Mutations in a minibinder designed against a NIPSNAP domain-containing protein

Target, a NIPSNAP domain-containing protein from Protostomia: MALSSKETVYEIQFHAVKPEYMEEYINQFSTFQQLMKEKDTGAELVGSFTVEIGDQDEAVHLWSYSGGYPVLNKANTIYRTDADFLEFRKKRNMMLRSRRNQILLAFSFWPPIQPREPSHIYELRTYTLKPGTMYEWGNCWAKGIKYRQYNNEPVAGFFSQIGDLSRCEHIWAYKDLQTRKETREAAWNRPGWDECVSYTVPLIRHMKSRILIPTPFSPLQ

Starting binder: GTRRRKVNVREGDITIYQLVRRYDEDENIERVAVLFRYRGKKYVVVAIIDADDPDGNARPSMSFSDGVDDELLDRVAEIAREILRR

The two are predicted to dock like this:
Amino acid sequence: MALSSKETVYEIQFHAVKPEYMEEYINQFSTFQQLMKEKDTGAELVGSFTVEIGDQDEAVHLWSYSGGYPVLNKANTIYRTDADFLEFRKKRNMMLRSRRNQILLAFSFWPPIQPREPSHIYELRTYTLKPGTMYEWGNCWAKGIKYRQYNNEPVAGFFSQIGDLSRCEHIWAYKDLQTRKETREAAWNRPGWDECVSYTVPLIRHMKSRILIPTPFSPLQ
Amino acid sequence: GTRRRKVNVREGDITIYQLVRRYDEDENIERVAVLFRYRGKKYVVVAIIDADDPDGNARPSMSFSDGVDDELLDRVAEIAREILRR
């Protein structure tokens, strides 16, 4: 998919936080995300989470850059050179074990991402696919995603552009883990879910799940 | 590409009703999605067949479905391999 200057790109960040610093880290990140607005970077926080189940002691942040790579470039330039961001990075780096990120595009067939009222838990499903099969994955899911929608569970779906390639990230929202179980089981009662599964599952080389809890300042609650 | 085979093979409380094969030339393995019924519910798991050892046992890889323990994975993978040898 070719990007234009008007197409939104996304960034997902994974921060491995030293456990003794998690509370301070979240407070500092709250201030940081306000600075991103105040400095007119063009970056918008879409969601901010901690991992409750899976890679614990990890924060996950999702950003959007409306306008595409030109906006990302502007944001990165400000981020790299502004004194307030330099100060933030000094503090943050002492609190982290490691950082990873990826630049993503959204699958067009997922519903638009909208703020949510409390209280949801989220699941981030990360799929590493056989290279060359991303369109096949997307086409199958475009037909099948409706079988996984009962109560606005689909939040967002993305595929990687920079970072770990042949990778996609699907985000789901649930009331709780029992509802997650029931929703996933119920899909099998809908004709057509078998077909989606039968054509997508063989493409998966590796998959990972994280249960996410929104931070107090996350637009996704 | 992808090769789908509809079946109806029962062994005990497992009924396999579809196998979907996809060769991964980069890793030289075949991933087989195995769709089955077990105790009134439907599931899908993945078994792997190594191209280097095509006569070996199919080995379980992952369950896309919740509620599938290692024993069930092993049973389903073995049944799937027997179907595919035919």

All structures and outcomes described here were computed predictions, and none was measured in a laboratory.

Variant 1. The starting binder received asparagine in place of Asp26 and arginine in place of Lys42. Asp26, in a loop, had formed a salt bridge with target Arg205, while Lys42, on the fifth strand, had rested against target Trp188 and paired with target Asp194. For this variant, the predicted binding affinity declined sharply, and the starting design remained the running best. No reliable bound arrangement emerged, so new contacts could not be assigned. Asparagine removed a negative charge and arginine enlarged a positive group, but the effects of the two could not be separated.

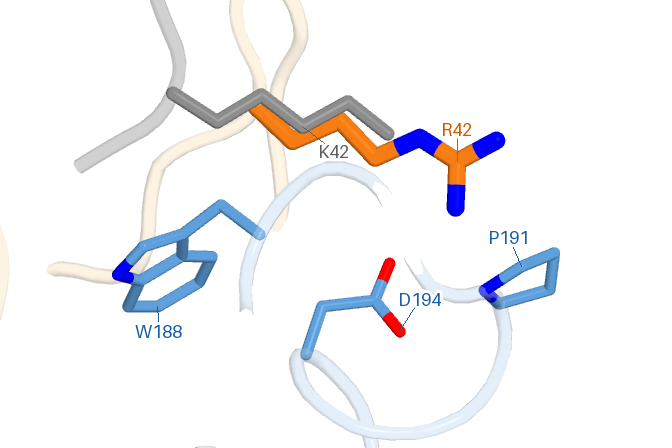
Arginine in place of binder Lys42 near target Trp188, Pro191 and Asp194, with the old side chain in gray, the new one in orange and target residues in blue. The close-ups each come from a single predicted structure, whose polar contacts are dashed; the discussion ignores those that don't recur across predictions.

Variant 2. Alanine was put in place of Val46, a fifth-strand residue that had only grazed target Val201. Binding-wise, the variant was predicted to be improved, and it became the running best. Ala46 also made little contact with Val201. Elsewhere, binder Gln18 gained a hydrogen bond to target Ser198, and binder Arg4 lost one to target Tyr199. The smaller side chain may have let the strands settle more comfortably against the target helix that carries these residues.

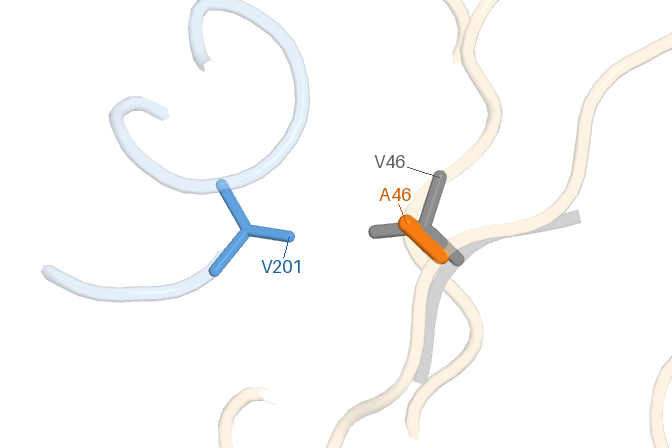
Alanine in place of binder Val46, beside target Val201.

Variant 3. This variant carried aspartate in place of Glu25 and arginine in place of Ala46. Glu25, in a loop, had formed a salt bridge with target Lys130, and Ala46 had lain at the margin of target Val201. The pair was likely a major setback for predicted binding and was not kept. Asp25 preserved the salt bridge, while Arg46 pressed against Val201 and hydrogen-bonded to the backbone of target Ile204. However, binder Val44 lost contact with Val201, and binder Lys41 lost its salt bridge to target Glu185. A long, charged residue may have crowded this nonpolar patch, although the shortening at position 25 could also have contributed.

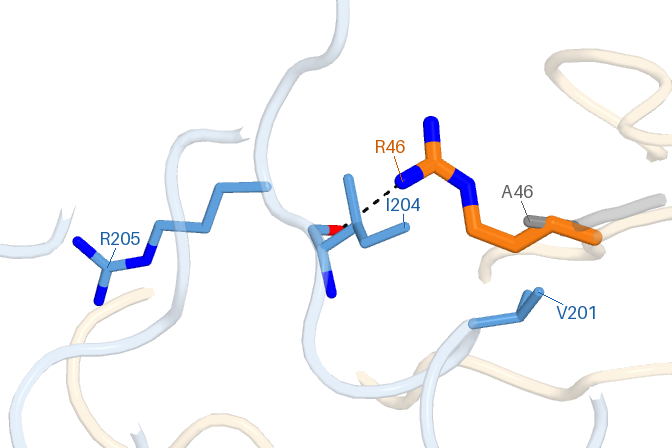
Arginine in place of binder Ala46, with target Val201, Ile204 and Arg205.

Variant 4. Phenylalanine was put in place of Tyr43, a fifth-strand residue in marginal contact with target Trp188. Benchmarked against the running best, the variant ranked about equally for predicted binding, and tyrosine was retained. Phe43 touched Trp188 just as lightly, which suggested that the tyrosine hydroxyl added little to the interface.

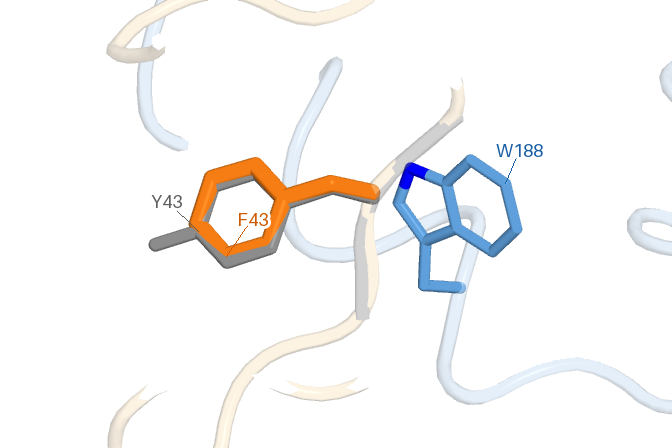
Phenylalanine in place of binder Tyr43, near target Trp188.

Variant 5. Alanine was put in place of Lys42, which had lain against target Trp188 and formed a salt bridge with target Asp194. In terms of binding the target, the mutation presumably made the modelled binder inferior to the running best, and it was dropped. Ala42 still met Trp188 but had no charge to offer Asp194. Binder Arg4 also lost a salt bridge to target Glu195, and binder Met62 and Phe64 lost contact with target Ile204 and Val197, respectively. Lysine probably suited the site because its hydrocarbon stem could lie along the tryptophan while its charged tip reached the aspartate.

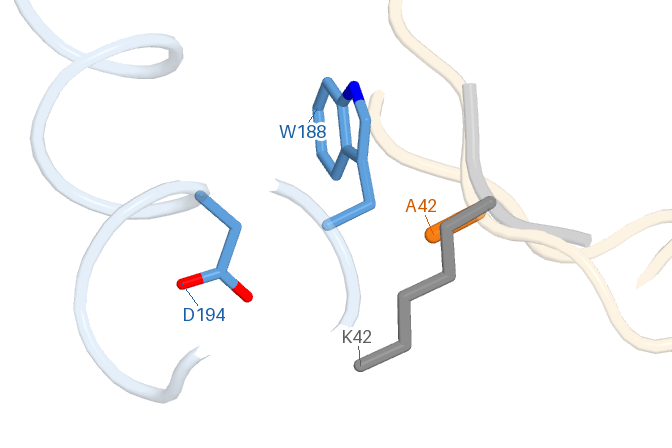
Alanine in place of binder Lys42, with target Trp188 and Asp194.

Variant 6. The binder was altered by placing leucine where Arg22, on the third strand, had paired with target Glu136 and contacted target Leu203. Its predicted grip on the target was thereby loosened considerably, and arginine was retained. Leu22 sat against target Pro202 and Leu203, but the salt bridge was gone, as was the contact between binder Thr2 and target Tyr199. The added nonpolar contact apparently could not make up for leaving Glu136 without its partner.

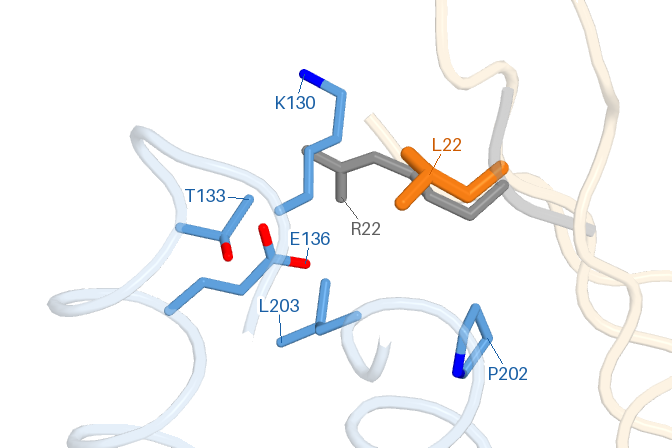
Leucine in place of binder Arg22, with target Lys130, Thr133, Glu136, Pro202 and Leu203.

Variant 7. Valine was put in place of Lys42, the binder's link to target Trp188 and Asp194. For this variant, the computed binding affinity declined steeply, and the running best stood. Val42 kept the tryptophan contact without the salt bridge. Binder Val44 came away from target Val201, and binder Phe64 lost both its contact with target Tyr127 and its backbone hydrogen bond to target Arg184. As with alanine, touching Trp188 seemed insufficient without a charge for Asp194, and the branched side chain may have further disturbed the fit.

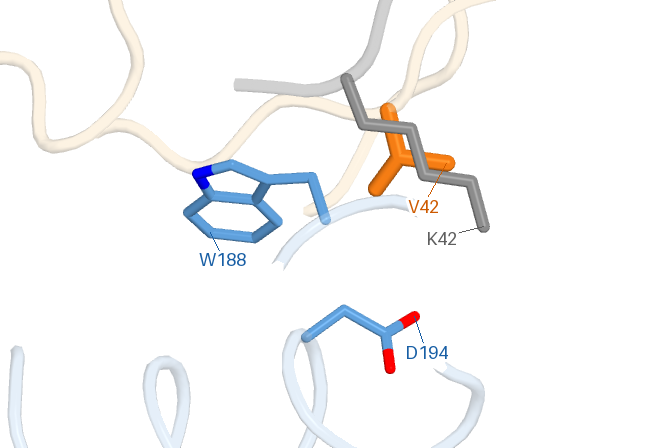
Valine in place of binder Lys42, with target Trp188 and Asp194.

Variant 8. This variant combined threonine in place of Gln18 with valine in place of Ala46. Gln18, on the third strand, had hydrogen-bonded to target Ser198, and Ala46 had scarcely reached target Val201. Binding-wise, the variant was predicted to be impaired, and neither mutation was kept. Thr18 made no lasting target contact. Val46 leaned on Val201, but binder Ala33 lost its own contact there, and binder Phe64 and Asp66 lost interactions with target Arg184. The decline was consistent with the earlier preference for alanine at position 46, though the missing hydrogen bond may have shared responsibility.

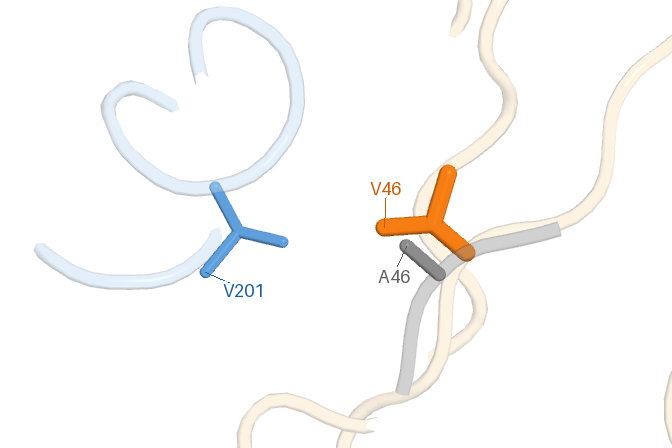
Valine in place of binder Ala46, beside target Val201.

Variant 9. Leucine was put in place of Tyr43, which had brushed target Trp188. The mutation was likely a setback for predicted binding and was discarded. Leu43 had no consistent contact with the target, and binder Arg4 lost its salt bridge to target Glu195. Because phenylalanine had been tolerated, an aromatic ring may have mattered here, perhaps by supporting the binder's fold. The sparse direct contacts did not settle the question.

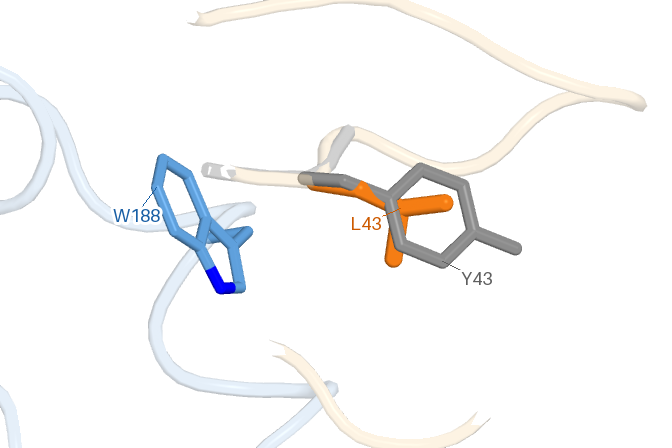
Leucine in place of binder Tyr43, near target Trp188.

Variant 10. Glutamate was put in place of Asp24, a third-strand residue that had rested against target Lys130 and formed a salt bridge with target Arg205. Benchmarked against the running best, the variant ranked far lower for predicted binding, and aspartate was retained. Glu24 preserved both interactions, but its neighbors rearranged. Binder Glu25 lost its salt bridge to Lys130, binder Asp26 switched from Arg205 to Lys130, and binder Val20 shifted from target Pro202 to Tyr199. One extra methylene group probably upset the spacing of this acidic cluster, even with the charge unchanged.

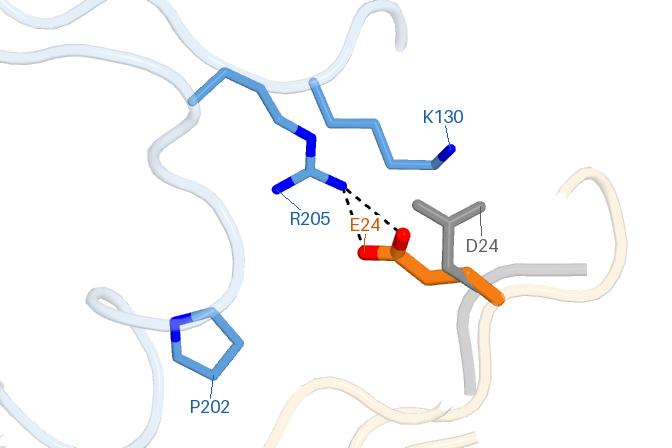
Glutamate in place of binder Asp24, with the old binder laid onto the new pose and target Lys130, Pro202 and Arg205 drawn.

Variant 11. Two fifth-strand mutations were made, leucine in place of Val44 and threonine in place of Val45. Val44 had contacted target Trp188, Val197 and Val201, whereas Val45 had only skimmed Val201. In terms of binding the target, the pair presumably made the modelled binder superior to the running best, and both mutations were carried forward along with Ala46. Leu44 kept all three contacts and added target Ser198, while Thr45 remained peripheral. Binder Arg4 gained contact with target Glu195 and hydrogen bonds to its backbone and to Ser198. Binder Gln18 gave up its bond to Ser198, and binder Lys41 lost both its salt bridge to target Glu185 and an unfavorable approach to target Lys181. Leucine may have filled the nonpolar patch more completely, but neither mutation was tested alone.

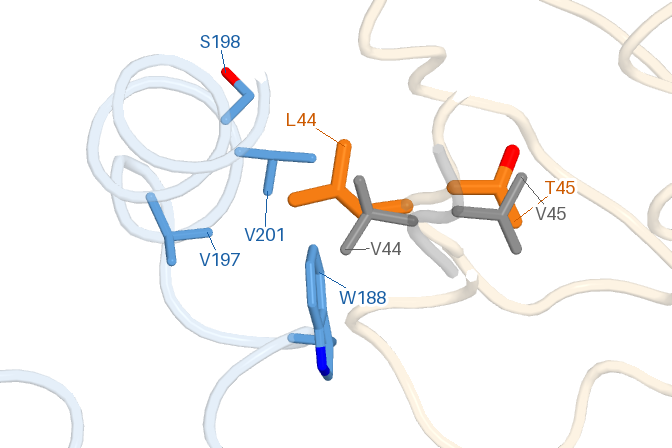
Leucine and threonine in place of binder Val44 and Val45, with target Trp188, Val197, Ser198 and Val201.

Variant 12. The new running best was altered by placing alanine where Lys42 had formed a salt bridge with target Asp194. Its predicted grip on the target was thereby greatly loosened, and lysine was retained. Ala42 made only slight contact with target Trp188. Binder Arg4 lost its recently gained contacts with target Glu195 and Ser198, bonding to Tyr199 instead, and binder Lys6 paired with Glu195. The result in this second background strengthened the inference that the salt bridge to Asp194 helped hold the binder in position.

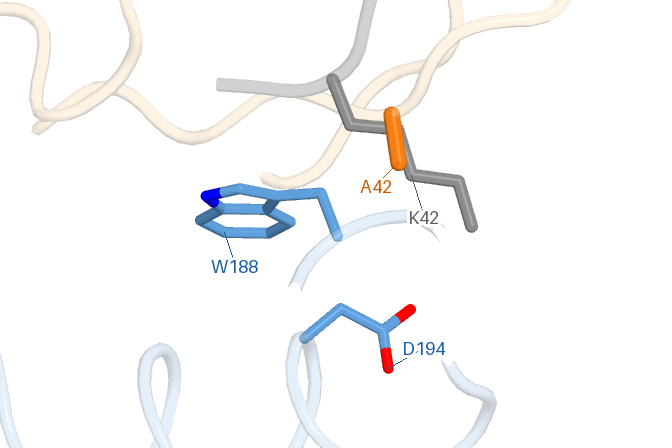
Alanine in place of Lys42 in the binder carrying Leu44, with target Trp188 and Asp194.

Variant 13. Isoleucine was put in place of Leu44, which had nestled against target Trp188, Val197, Ser198 and Val201. For this variant, the predicted binding affinity declined, and leucine was kept. Ile44 reached the same residues, but binder Ser65 lost contact with Trp188 and binder Arg4 lost its hydrogen bond to the backbone of target Glu195. Shape seemed to matter more than size, since isoleucine, like the original valine, branches next to the backbone and may have fitted less well than leucine.

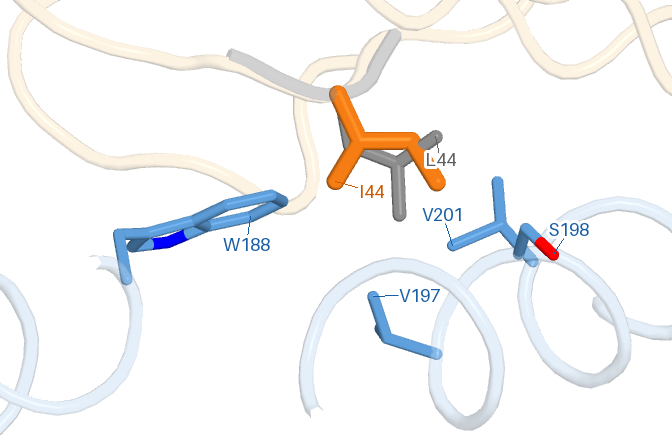
Isoleucine in place of binder Leu44, with target Trp188, Val197, Ser198 and Val201.

Variant 14. Valine was put in place of Met62, a sixth-strand residue that had lain against target Ile204 and Met207. Binding-wise, the variant was predicted to be severely impaired, and the mutation was dropped. Val62 lost Ile204 and hardly reached Met207. Binder Phe64 gained contact with Met207, but binder Asp66 approached the like-charged target Glu185, and binder Arg4 lost its hydrogen bonds to target Glu195 and Ser198. Valine was probably too short to span a nonpolar surface that the flexible methionine had covered.

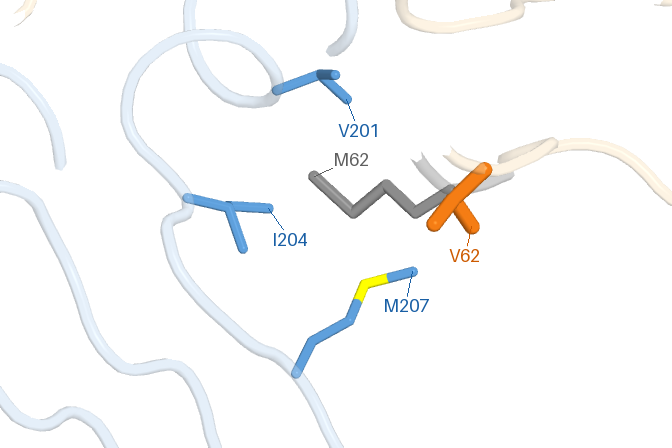
Valine in place of binder Met62, with target Val201, Ile204 and Met207.

Variant 15. Valine was put in place of Gln18, which in the running best made only a glancing contact with target Glu195. The mutation was likely a large setback for predicted binding and was not kept. Val18 lightly touched target Ser198, while binder Arg4 lost its hydrogen bonds to Glu195 and Ser198 and binder Arg22 lost contact with target Pro202. The direct contacts of position 18 did not explain so large a change. Valine and the earlier threonine were both short and branched, so a longer polar side chain may have better supported the neighboring interactions.

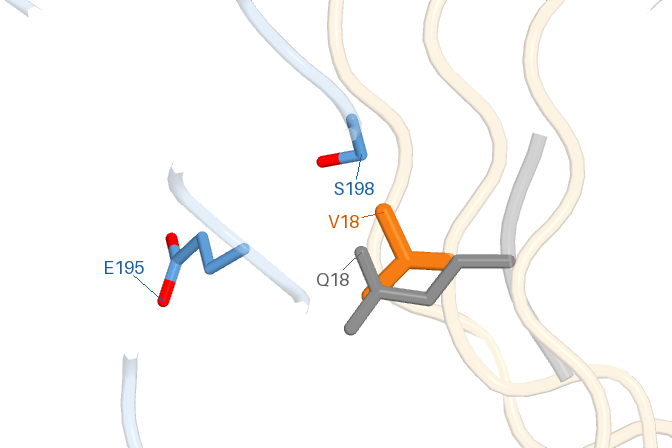
Valine in place of binder Gln18, with target Glu195 and Ser198.

The best design overall was variant 11, which differed from the start by Leu44, Thr45 and Ala46. It ranked far above the starting design for predicted binding, and its interface was modelled with confidence.

Final binder: GTRRRKVNVREGDITIYQLVRRYDEDENIERVAVLFRYRGKKYLTAAIIDADDPDGNARPSMSFSDGVDDELLDRVAEIAREILRR

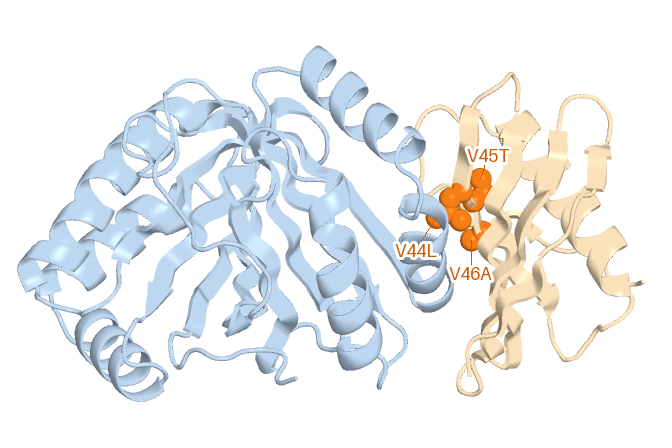
The whole final complex, with the target in pale blue, the binder in pale orange and the side chains that differ from the start as orange spheres.

The predictions favored a closely fitted nonpolar center on the target's Trp188, Val197, Val201, Pro202, Ile204 and Met207. On the binder, this meant leucine at position 44, a small alanine at 46 and a long, flexible methionine at 62, with Val20, Ala33 and Phe64 completing the patch. Around that center, they favored complementary charges of suitable length: binder Lys42 for target Asp194, binder Arg22 for target Glu136, and the binder's acidic run from Asp24 to Glu27 for target Lys130 and Arg205. Binder Arg4 bonded to target Glu195 and Ser198 in the best design, and glutamine at binder position 18 and an aromatic ring at 43 were preferred despite little direct contact.

The predictions disfavored replacing Lys42 or Arg22 with nonpolar residues, lengthening Asp24, shortening Met62, and placing side chains that branch next to the backbone at positions 18 or 44. Variants with larger residues at position 46 also fared worse, even when those residues made more contact with the target.